Tuning an antibody against a putative DNA methyltransferase repair protein

The target is a putative methylated DNA-protein cysteine methyltransferase from Pseudomonadota: MSSSSLYSHIWSIVQQIPVGNVASYGQIARLAGLPRQARLVGYALHHLPPDSDVPWFRVLNAQGKISFPLDSDLYLWQKQLLEAEGVIFWQGKVDLQQFGWQVTTLAINPFEA

The starting binder is an antibody Fv: VH: QVQLVQSGAEVKKPGASVKVSCKGSGYAFDILGMHWVRQAPGQRLEWIGEIIPRKNKQKYNQKFKGRVTLTVDISASTAYMELSSLRSEDTAVYYCARVIPFTTRQLRYIWGQGTLVTVSS VL: DVVMTQSPLSLPVTPGEPASISCRSSQSVETEYGYTLLNWYLQKPGQSPQLLIYGVSNRESGVPDRFSGSGSGTDFTLKISRVEAEDVGVYYCMQIDGSRWTFGQGTKVEIK

Folding the sequences together gives this model.
Amino acid sequence: MSSSSLYSHIWSIVQQIPVGNVASYGQIARLAGLPRQARLVGYALHHLPPDSDVPWFRVLNAQGKISFPLDSDLYLWQKQLLEAEGVIFWQGKVDLQQFGWQVTTLAINPFEA
Amino acid sequence: QVQLVQSGAEVKKPGASVKVSCKGSGYAFDILGMHWVRQAPGQRLEWIGEIIPRKNKQKYNQKFKGRVTLTVDISASTAYMELSSLRSEDTAVYYCARVIPFTTRQLRYIWGQGTLVTVSS
Amino acid sequence: DVVMTQSPLSLPVTPGEPASISCRSSQSVETEYGYTLLNWYLQKPGQSPQLLIYGVSNRESGVPDRFSGSGSGTDFTLKISRVEAEDVGVYYCMQIDGSRWTFGQGTKVEIK
């Protein structure tokens, strides 16, 4: 599978995170059939086209934290986007039990792994 | 549409202060940081610091600690860089820069046009 | 502190030939998920820096596809597949480490 096909697969899963919900990089990797490849999810999100509407900002690390350094530009921007959807940060963390994506149905892009 | 418009060139004597303004627009002006960078003639670009307006939080390059003050007037969408105790070595073009809002998660910046500050006796 | 070192510092090029500029950081500044906030700028004489490449390899809007960026860890490269007269100027790499920006020395590209 080429890198562009893998990225498109990951993007299609991230697109399905509901407004006001979050998912971890590991959760997205598992849903993509790529367990233990959370870093690949990160690379895929960095390769989003400039005009993409894929909700990259709904993806957090396993501790419910933004993965960028505190108060960096990307940190502040991602936090703003999540707060605009009603996601609440407490001491830099999002409660994944409250805001975590509870997957009940997944539409999967049918291409080989 | 994001734009950064800086104040005009300044000529100062050693020991004086200069205050450069940077007027911006955009939905995230008060939340996202404003960076300041300078370039002396023939030198590399040099980061001065950042201010995060709503948090009123500044981070400075240690080289300028004690001589630089970054401030903001959120209601005027304007950031300021004040450099005191000017020396001839402070002659440079000073730039403001900030992230372009509504982009993907990559860091892209828009820069002001630059402000030439000349320090001469 | 992170130090960015560019090579070469001066690069005279015949028009139509390729150019390659190296940027090395003194330490890796990757995010938790393995990517680097590294940009390339072109500063033409008398102008503010203009963004060419962001996030190691992404071309800014309006930048010709003859420009490409690559690299990881501490080693990054900007390539110009066929240099044109309009490409002259000083090229800078810049890495973001938290809030801090660190620039390379610049590489002056000129037509010989």
């Amino acid at each position: 599978m080429s890198s562009s096909s893998l990225y498109s697969h990951i993007w299609s899963i991230v697109q399905q995170i509901p407004v006001g919900n979050v998912a971890s990089y590991g959760q997205i990797a598992r849903l993509a059939g790529l367990p233990r490849q959370a870093r690949l999810v990160g690379y895929a999100l960095h390769h989003l086209p400039p005009d993409s509407d894929v909700p990259w900002f709904r993806v957090l690390n396993a501790q419910g934290k933004i993965s960028f350094p505190l108060d960096s530009d990307l940190y502040l921007w991602q936090k703003q986007l999540l707060e605009a959807e009603g996601v609440i940060f407490w001491q830099g963390k999002v409660d994944l039990q409250q805001f975590g994506w509870q997957v009940t149905t997944l539409a999967i892009n049918p291409f080989e792994a | 549409q994001v734009q950064l418009v800086q104040s005009g060139a300044e000529v100062k004597k050693p020991g004086a202060s200069v205050k450069v303004s940077c007027k911006g627009s955009g939905y995230a002006f008060d939340i996202l940081g404003m960076h300041w960078v300078r370039q002396a003639p023939g030198q590399r670009l040099e980061w001065i610091g950042e201010i995060i307006p709503r948090k009123n939080k500044q981070k400075y390059n240690q080289k300028f600690k004690g001589r630089v003050t970054l401030t903001v007037d959120i209601s005027a969408s304007t950031a300021y860089m004040e450099l005191s105790s000017l020396r001839s070595e402070d002659t440079a073009v000073y730039y403001c820069a900030r992230v372009i809002p509504f982009t993907t998660r990559q860091l892209r910046y828009i820069w002001g046009q630059g402000t030439l500050v000349t320090v001469s006796s | 502190d992170v130090v960015m070192t560019q090579s070469p510092l001066s690069l005279p090029v015949t028009p139509g030939e390729p150019a390659s500029i190296s940027c090395r950081s003194s330490q890796s500044v990757e995010t938790e998920y393995g990517y680097t906030l590294l940009n390339w700028y072109l500063q033409k004489p008398g102008q503010s820096p203009q963004l060419l490449i962001y996030g190691v390899s992404n071309r800014e809007s309006g930048v010709p596809d003859r420009f490409s960026g690559s690299g990881s860890g501490t080693d990054f490269t900007l390539k110009i597949s066929r240099v044109e007269a309009e490409d002259v100027g000083v090229y800078y790499c810049m890495q973001i480490d938290g809030s801090r920006w660190t620039f390379g020395q610049g590489t002056k590209v000129e037509i010989k």

Binder residues are marked VH or VL, and unmarked residues belong to the target. Numbering runs sequentially along each chain. Nothing here has been assayed; the structures and all effects on binding are a model's predictions.

The site spans helices and their neighboring loops. VH meets the acidic Asp71 and Asp73, the hydrophobic Leu74, Leu76 and Trp77, and a patch around Leu45, His46 and Trp56. The first VL loop lies against Tyr25, Arg39 and Phe68. Each trial is compared with the parent sequence, the best design up to that point.

Trial 1, VH Phe102→Arg, leaves predicted affinity about the same. The ring's packing against Trp77 gives way to a backbone hydrogen bond with that residue, and hydrogen bonds to Ser52 and His46 appear elsewhere. The gains may simply offset the lost packing, and the edit is not kept.

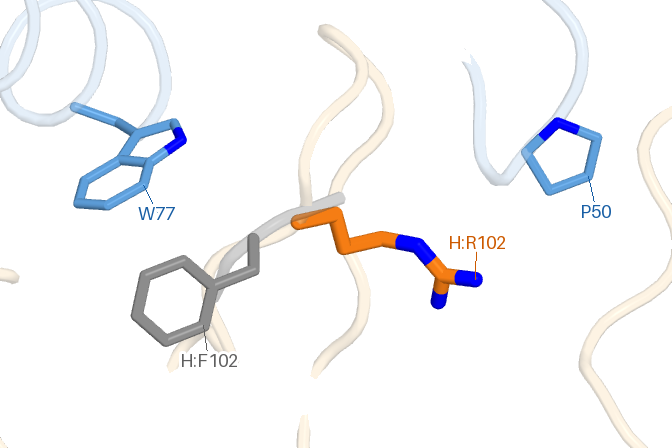
VH Phe102→Arg near Pro50 and Trp77, with the old side chain gray, the new one orange and target residues blue. These views use one predicted model apiece and draw its polar contacts as dashes; the discussion ignores those that don't recur across predictions.

Trial 2 tests VH Gly33→Pro, which is expected neither to help nor to hurt. Glycine only grazes Asp73 and Leu76, while the proline ring rests against both. The closer fit brings no clear benefit, so the parent sequence stands.

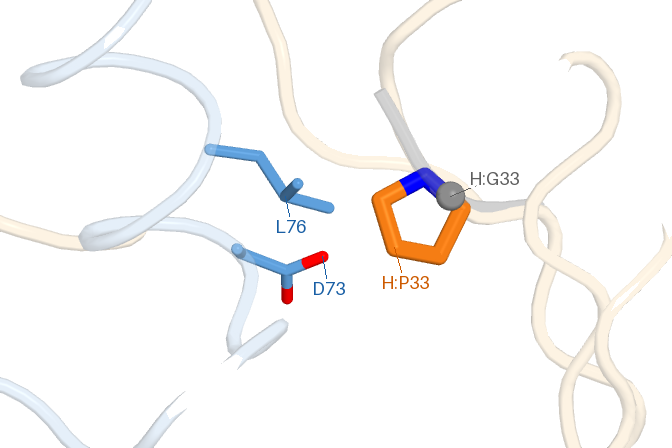
VH Gly33→Pro beside Asp73 and Leu76.

In trial 3, VL Ser99→Ile makes little difference to predicted binding and is set aside. Isoleucine settles against Asp71 and Ser72, which serine scarcely reaches. A hydrocarbon side chain probably has little to gain from such polar neighbors.

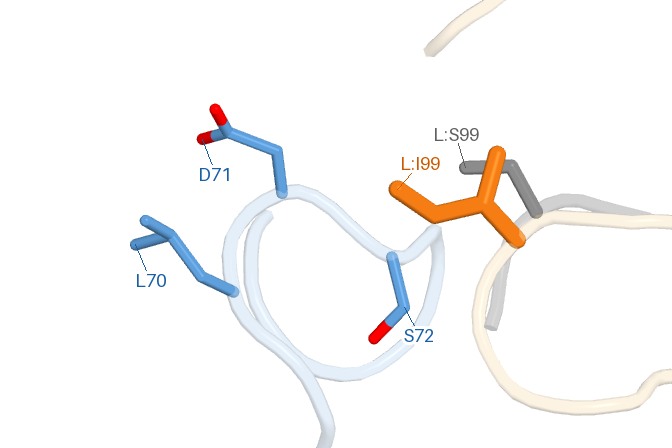
VL Ser99→Ile with Leu70, Asp71 and Ser72.

Trial 4, VH Arg105→Pro, is predicted to strengthen binding. Arginine lies against Leu45, Trp56 and Phe68; proline keeps only Trp56, while VH Thr103 gains a hydrogen bond to the Ser52 backbone. Proline may help by removing a charge from hydrophobic surroundings and by stiffening the third VH loop. This variant becomes the parent sequence.

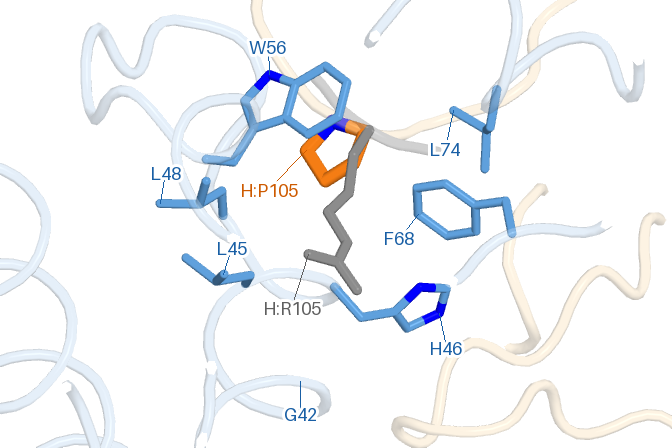
VH Arg105→Pro among Leu45, His46, Trp56 and Phe68.

With VH Thr103→Trp in trial 5, predicted affinity holds steady. The hydrogen bond to Ser52 goes, the backbone bond to Trp56 stays, and VH Phe102 comes to rest on Pro50. A backbone contact needs no particular side chain, which may explain the tolerance. Threonine stays.

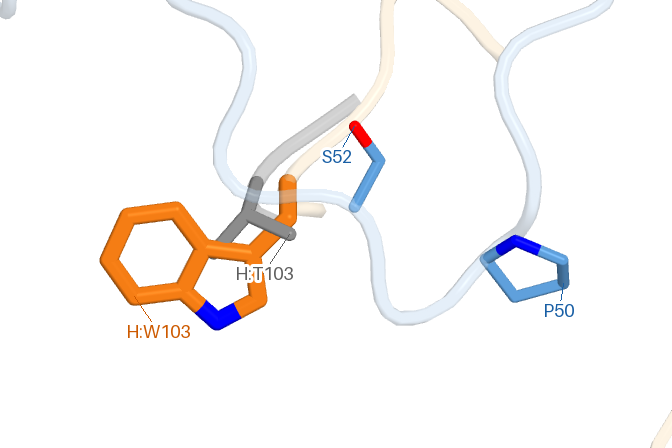
VH Thr103→Trp near Pro50 and Ser52.

Trial 6, VH Ile31→Val, gives a comparable predicted binder and is not carried forward. Both branched side chains lean on Gln80, so isoleucine's extra carbon appears dispensable.

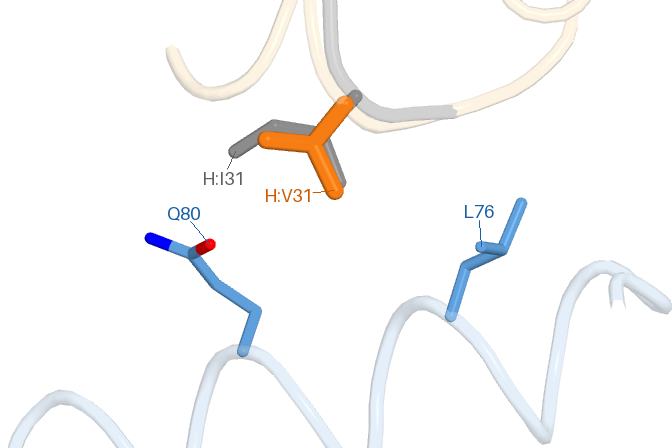
VH Ile31→Val beside Leu76 and Gln80.

Trial 7 makes the edit VL Gly34→Leu, with no clear effect on predicted binding. Glycine skims Arg39 and Tyr43, and even the larger leucine only brushes Tyr43. Nearby, VL Glu30 loses its salt bridge to Arg39, and VL Tyr33 trades Asn61 for Arg39. These shifts seem to balance, and glycine remains.

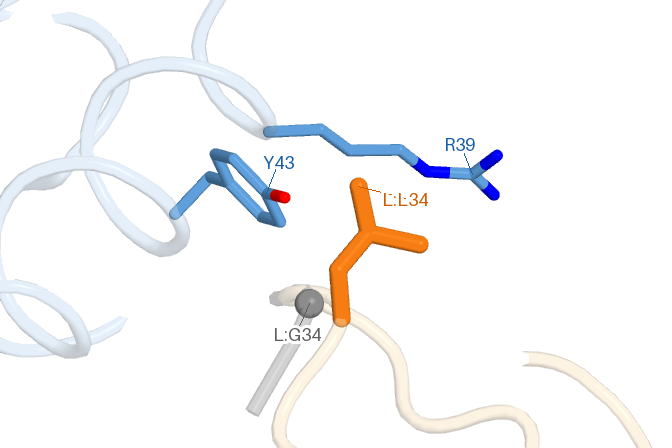
VL Gly34→Leu with Arg39 and Tyr43.

Trial 8 combines VH Phe102→Pro with VL Ser99→Leu, and predicted affinity rises. In the parent sequence, VH Phe102 now makes a backbone hydrogen bond to Trp77. Proline preserves it and fits its ring against Leu74 and Trp77. VL Leu99 holds no lasting contact, where serine lightly touched Asp71 and Ser72. Elsewhere, VH Lys59 bonds to the Asp71 backbone, VH Pro105 reaches Leu45, and VH Thr103 releases Ser52. The new proline's hydrophobic packing is a plausible cause, but neither edit is tested alone. Both enter the parent sequence.

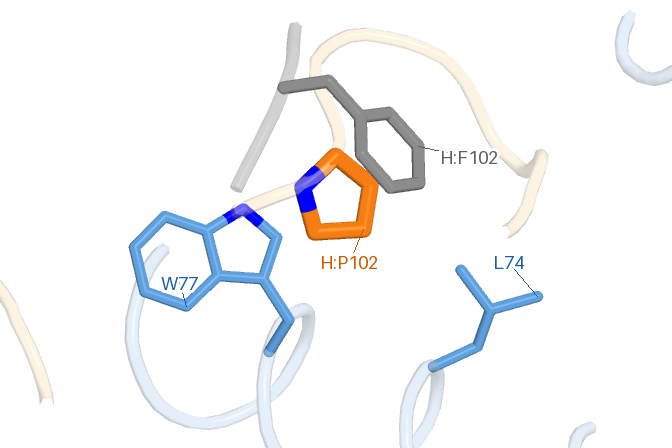
VH Phe102→Pro beside Leu74 and Trp77.

In trial 9, VH Pro105→Leu is predicted to weaken binding. Leucine retains Leu45 and Trp56 and adds His46 and Phe68, but VH Leu107 loses Asp73 and VL Tyr35 loses Leu45. Since both arginine and leucine trail proline, removing charge is unlikely to be the whole story: compactness or a constrained backbone probably matters. Proline is retained.

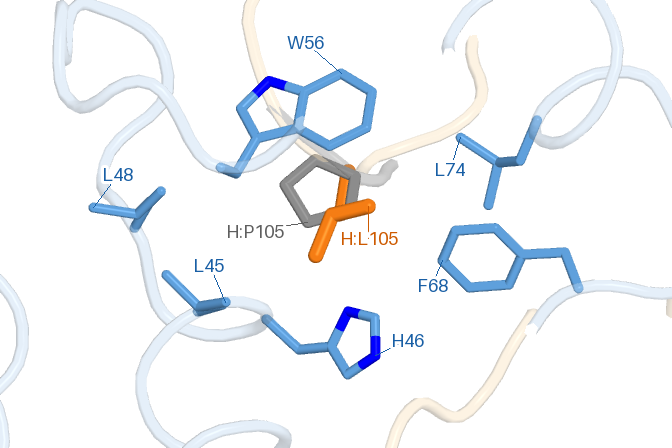
VH Pro105→Leu among Leu45, His46, Trp56 and Phe68.

Trial 10, VL Leu37→Phe, is predicted to stabilize the complex. Leucine touches Leu74 alone, whereas phenylalanine also spans His46 and Phe68. VH Pro105 gains a backbone hydrogen bond to His46. The neighboring contacts lost in trial 9 disappear here too, so they are evidently not essential. A broad ring likely suits this partly aromatic patch, and the edit joins the parent sequence.

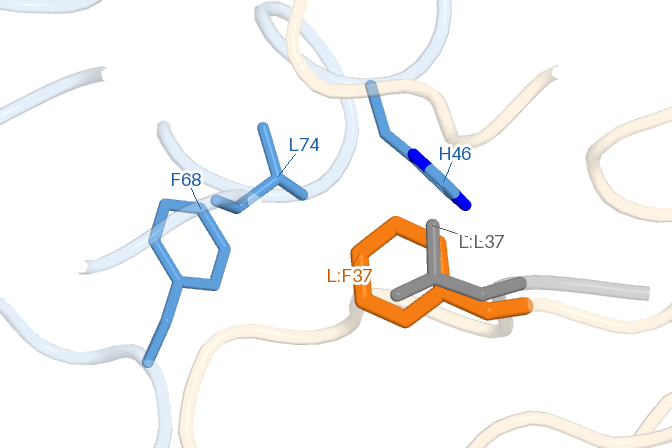
VL Leu37→Phe with His46, Phe68 and Leu74.

Trial 11 tries VL Tyr33→Met, and predicted affinity barely moves. Tyrosine covers Tyr25, Ala38, Asn61 and Ser67; methionine keeps just Tyr25, while VH Tyr109 gains packing against Asp73. The ring's wider footprint may be worth less than it looks, but the parent sequence is unchanged.

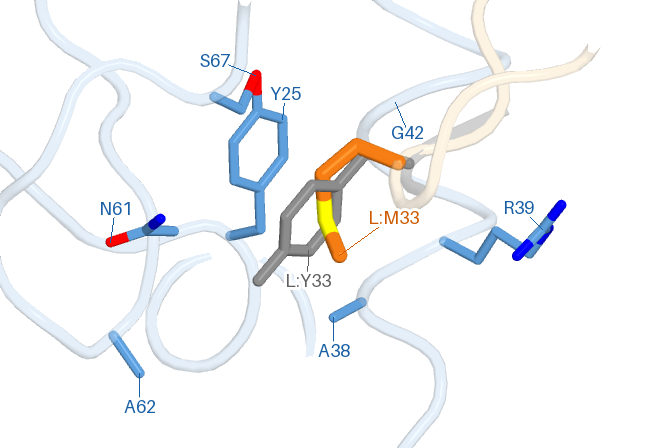
VL Tyr33→Met near Tyr25, Ala38, Asn61 and Ser67.

In trial 12, VL Glu30→Ile is predicted to be roughly neutral and is not adopted. Glutamate forms a salt bridge with Arg39 and both packs against and hydrogen-bonds to Tyr43. Isoleucine hardly meets either, and VL Thr31 loses its backbone bond to Arg39. The contacts do not explain why this costs so little.

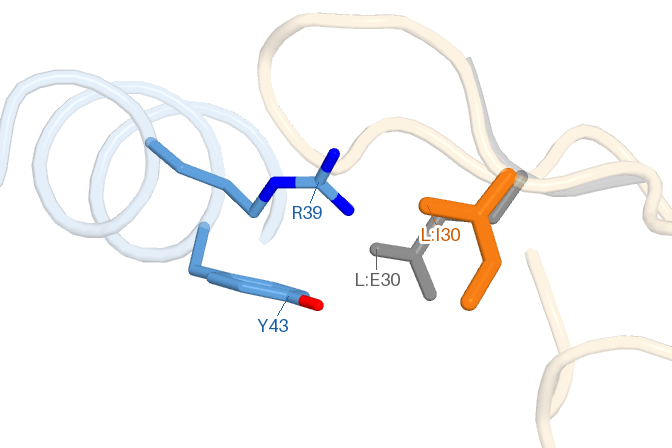
VL Glu30→Ile beside Arg39 and Tyr43.

Trial 13 pairs VH Thr104→Tyr with VL Tyr35→Leu and gives a far poorer predicted binder. Threonine sits against Leu48 and Pro50, while its bulky replacement extends across Leu45, His46, Leu48, Trp56 and Phe68. Despite some new packing nearby, VH Pro102 loses its hydrogen bond to Trp77, and VH Thr103 loses those to Pro50 and Trp56. VL Leu35 keeps His46 but gives up tyrosine's hydrogen bond to Tyr25 and its packing against Tyr25, Gly42 and Phe68. A displaced VH loop, the missing VL ring or both could be responsible. Neither edit is kept.

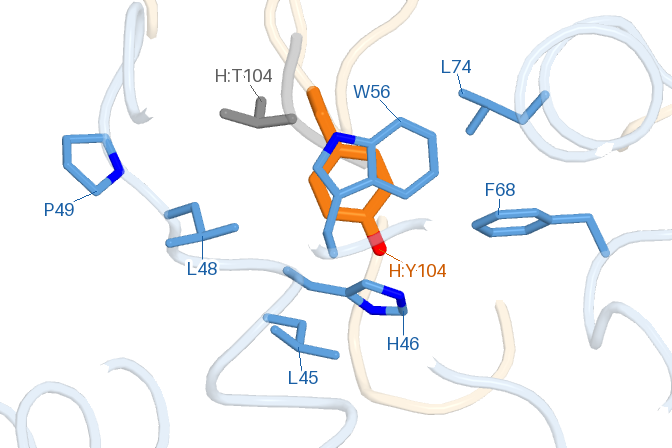
VH Thr104→Tyr among Leu45, His46, Leu48, Trp56 and Phe68.

Trial 14, VH Lys57→Glu, leaves predicted binding much as it was. A salt bridge with Asp71 turns into a close pairing of negative charges, normally unfavorable. Water or nearby VH Lys55 might soften the repulsion, though the contacts alone offer no answer. Lysine stays.

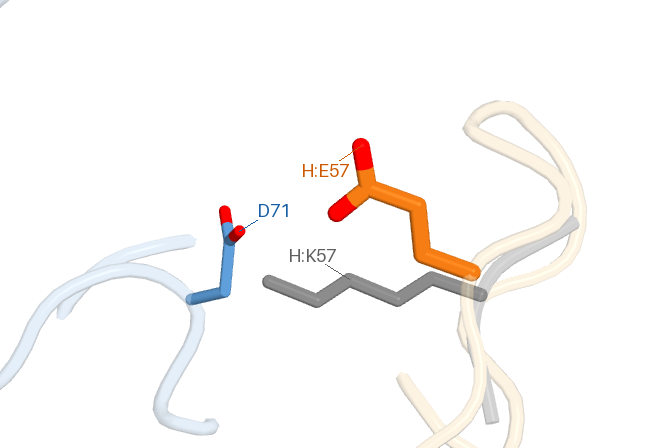
VH Lys57→Glu next to Asp71.

In trial 15, VH His35→Arg and VL Tyr33→Leu together are expected to hurt binding. Histidine's hydrogen bond to Asp73 becomes a salt bridge, and VH Glu50 no longer sits close to that like charge, both seemingly favorable. However, VL Leu33 keeps only Tyr25, VH Lys59 loses its bond to Asp71, and VL Thr31 loses its bond to Arg39. Methionine shed the same VL Tyr33 contacts harmlessly, which casts suspicion on the long arginine, but branched leucine could also be at fault. Both edits are dropped.

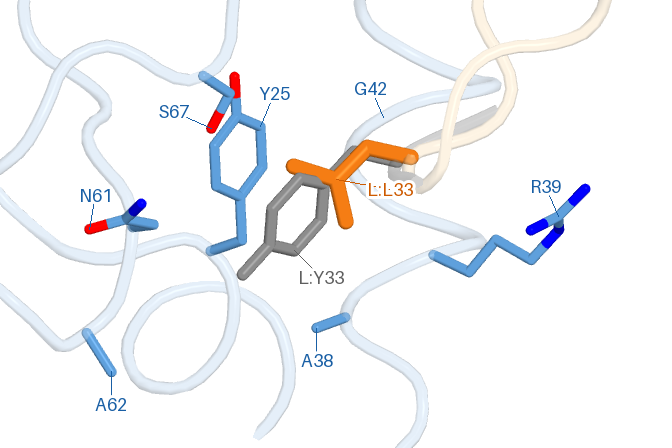
VL Tyr33→Leu near Tyr25, Ala38, Asn61 and Ser67.

Trial 16 tests VH Leu32→Phe, and predicted affinity stays level. Phenylalanine keeps leucine's contact with Trp77 and adds Asp73, which also gains a hydrogen bond from the VH Gly33 backbone. VH Pro101 loses Trp77, perhaps cancelling the gain, and the parent sequence stands.

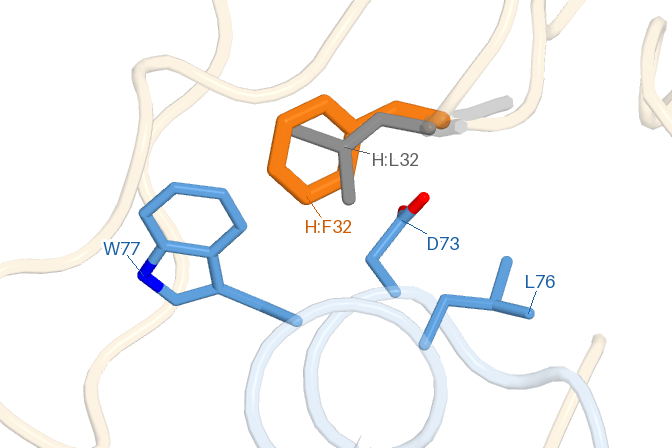
VH Leu32→Phe with Asp73, Leu76 and Trp77.

The best design of the series comes from trial 10. It carries VH Phe102→Pro, VH Arg105→Pro, VL Leu37→Phe and VL Ser99→Leu, and it is a far better predicted binder than the start, with a confidently modelled interface.

Its sequence is: VH: QVQLVQSGAEVKKPGASVKVSCKGSGYAFDILGMHWVRQAPGQRLEWIGEIIPRKNKQKYNQKFKGRVTLTVDISASTAYMELSSLRSEDTAVYYCARVIPPTTPQLRYIWGQGTLVTVSS VL: DVVMTQSPLSLPVTPGEPASISCRSSQSVETEYGYTFLNWYLQKPGQSPQLLIYGVSNRESGVPDRFSGSGSGTDFTLKISRVEAEDVGVYYCMQIDGLRWTFGQGTKVEIK

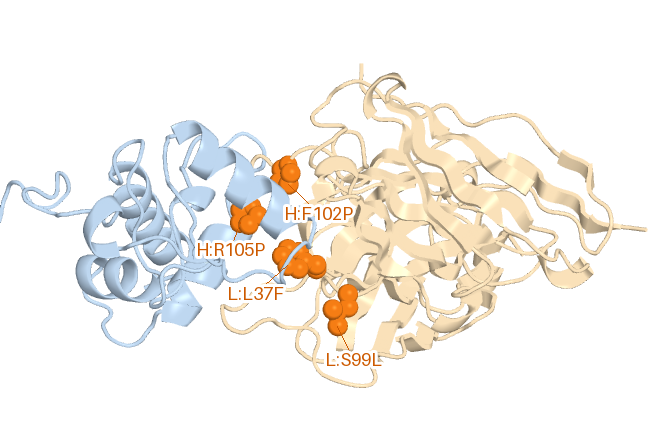
The final complex, with the target pale blue, the binder pale orange and side chains that differ from the start as orange spheres.

Against this target, the predictions favor a well-shaped, nonpolar fit to the surface formed by Leu45, His46, Trp56, Phe68, Leu74 and Trp77. The clearest preferences are compact proline at VH 105 and aromatic phenylalanine at VL 37. Proline at VH 102 fits the pattern, though its support comes from a paired edit. Other paired edits tentatively favor keeping a small residue at VH 104, tyrosine at VL 35 and histidine at VH 35, facing Asp73.

The predictions are largely indifferent to the individual salt bridges from VL 30 and VH 57, and to extra bulk at VH 32, VH 103 or VL 34. They disfavor arginine or leucine at VH 105 and suggest avoiding edits that disturb that loop's backbone hydrogen bonds, even when the new side chain touches more of the target.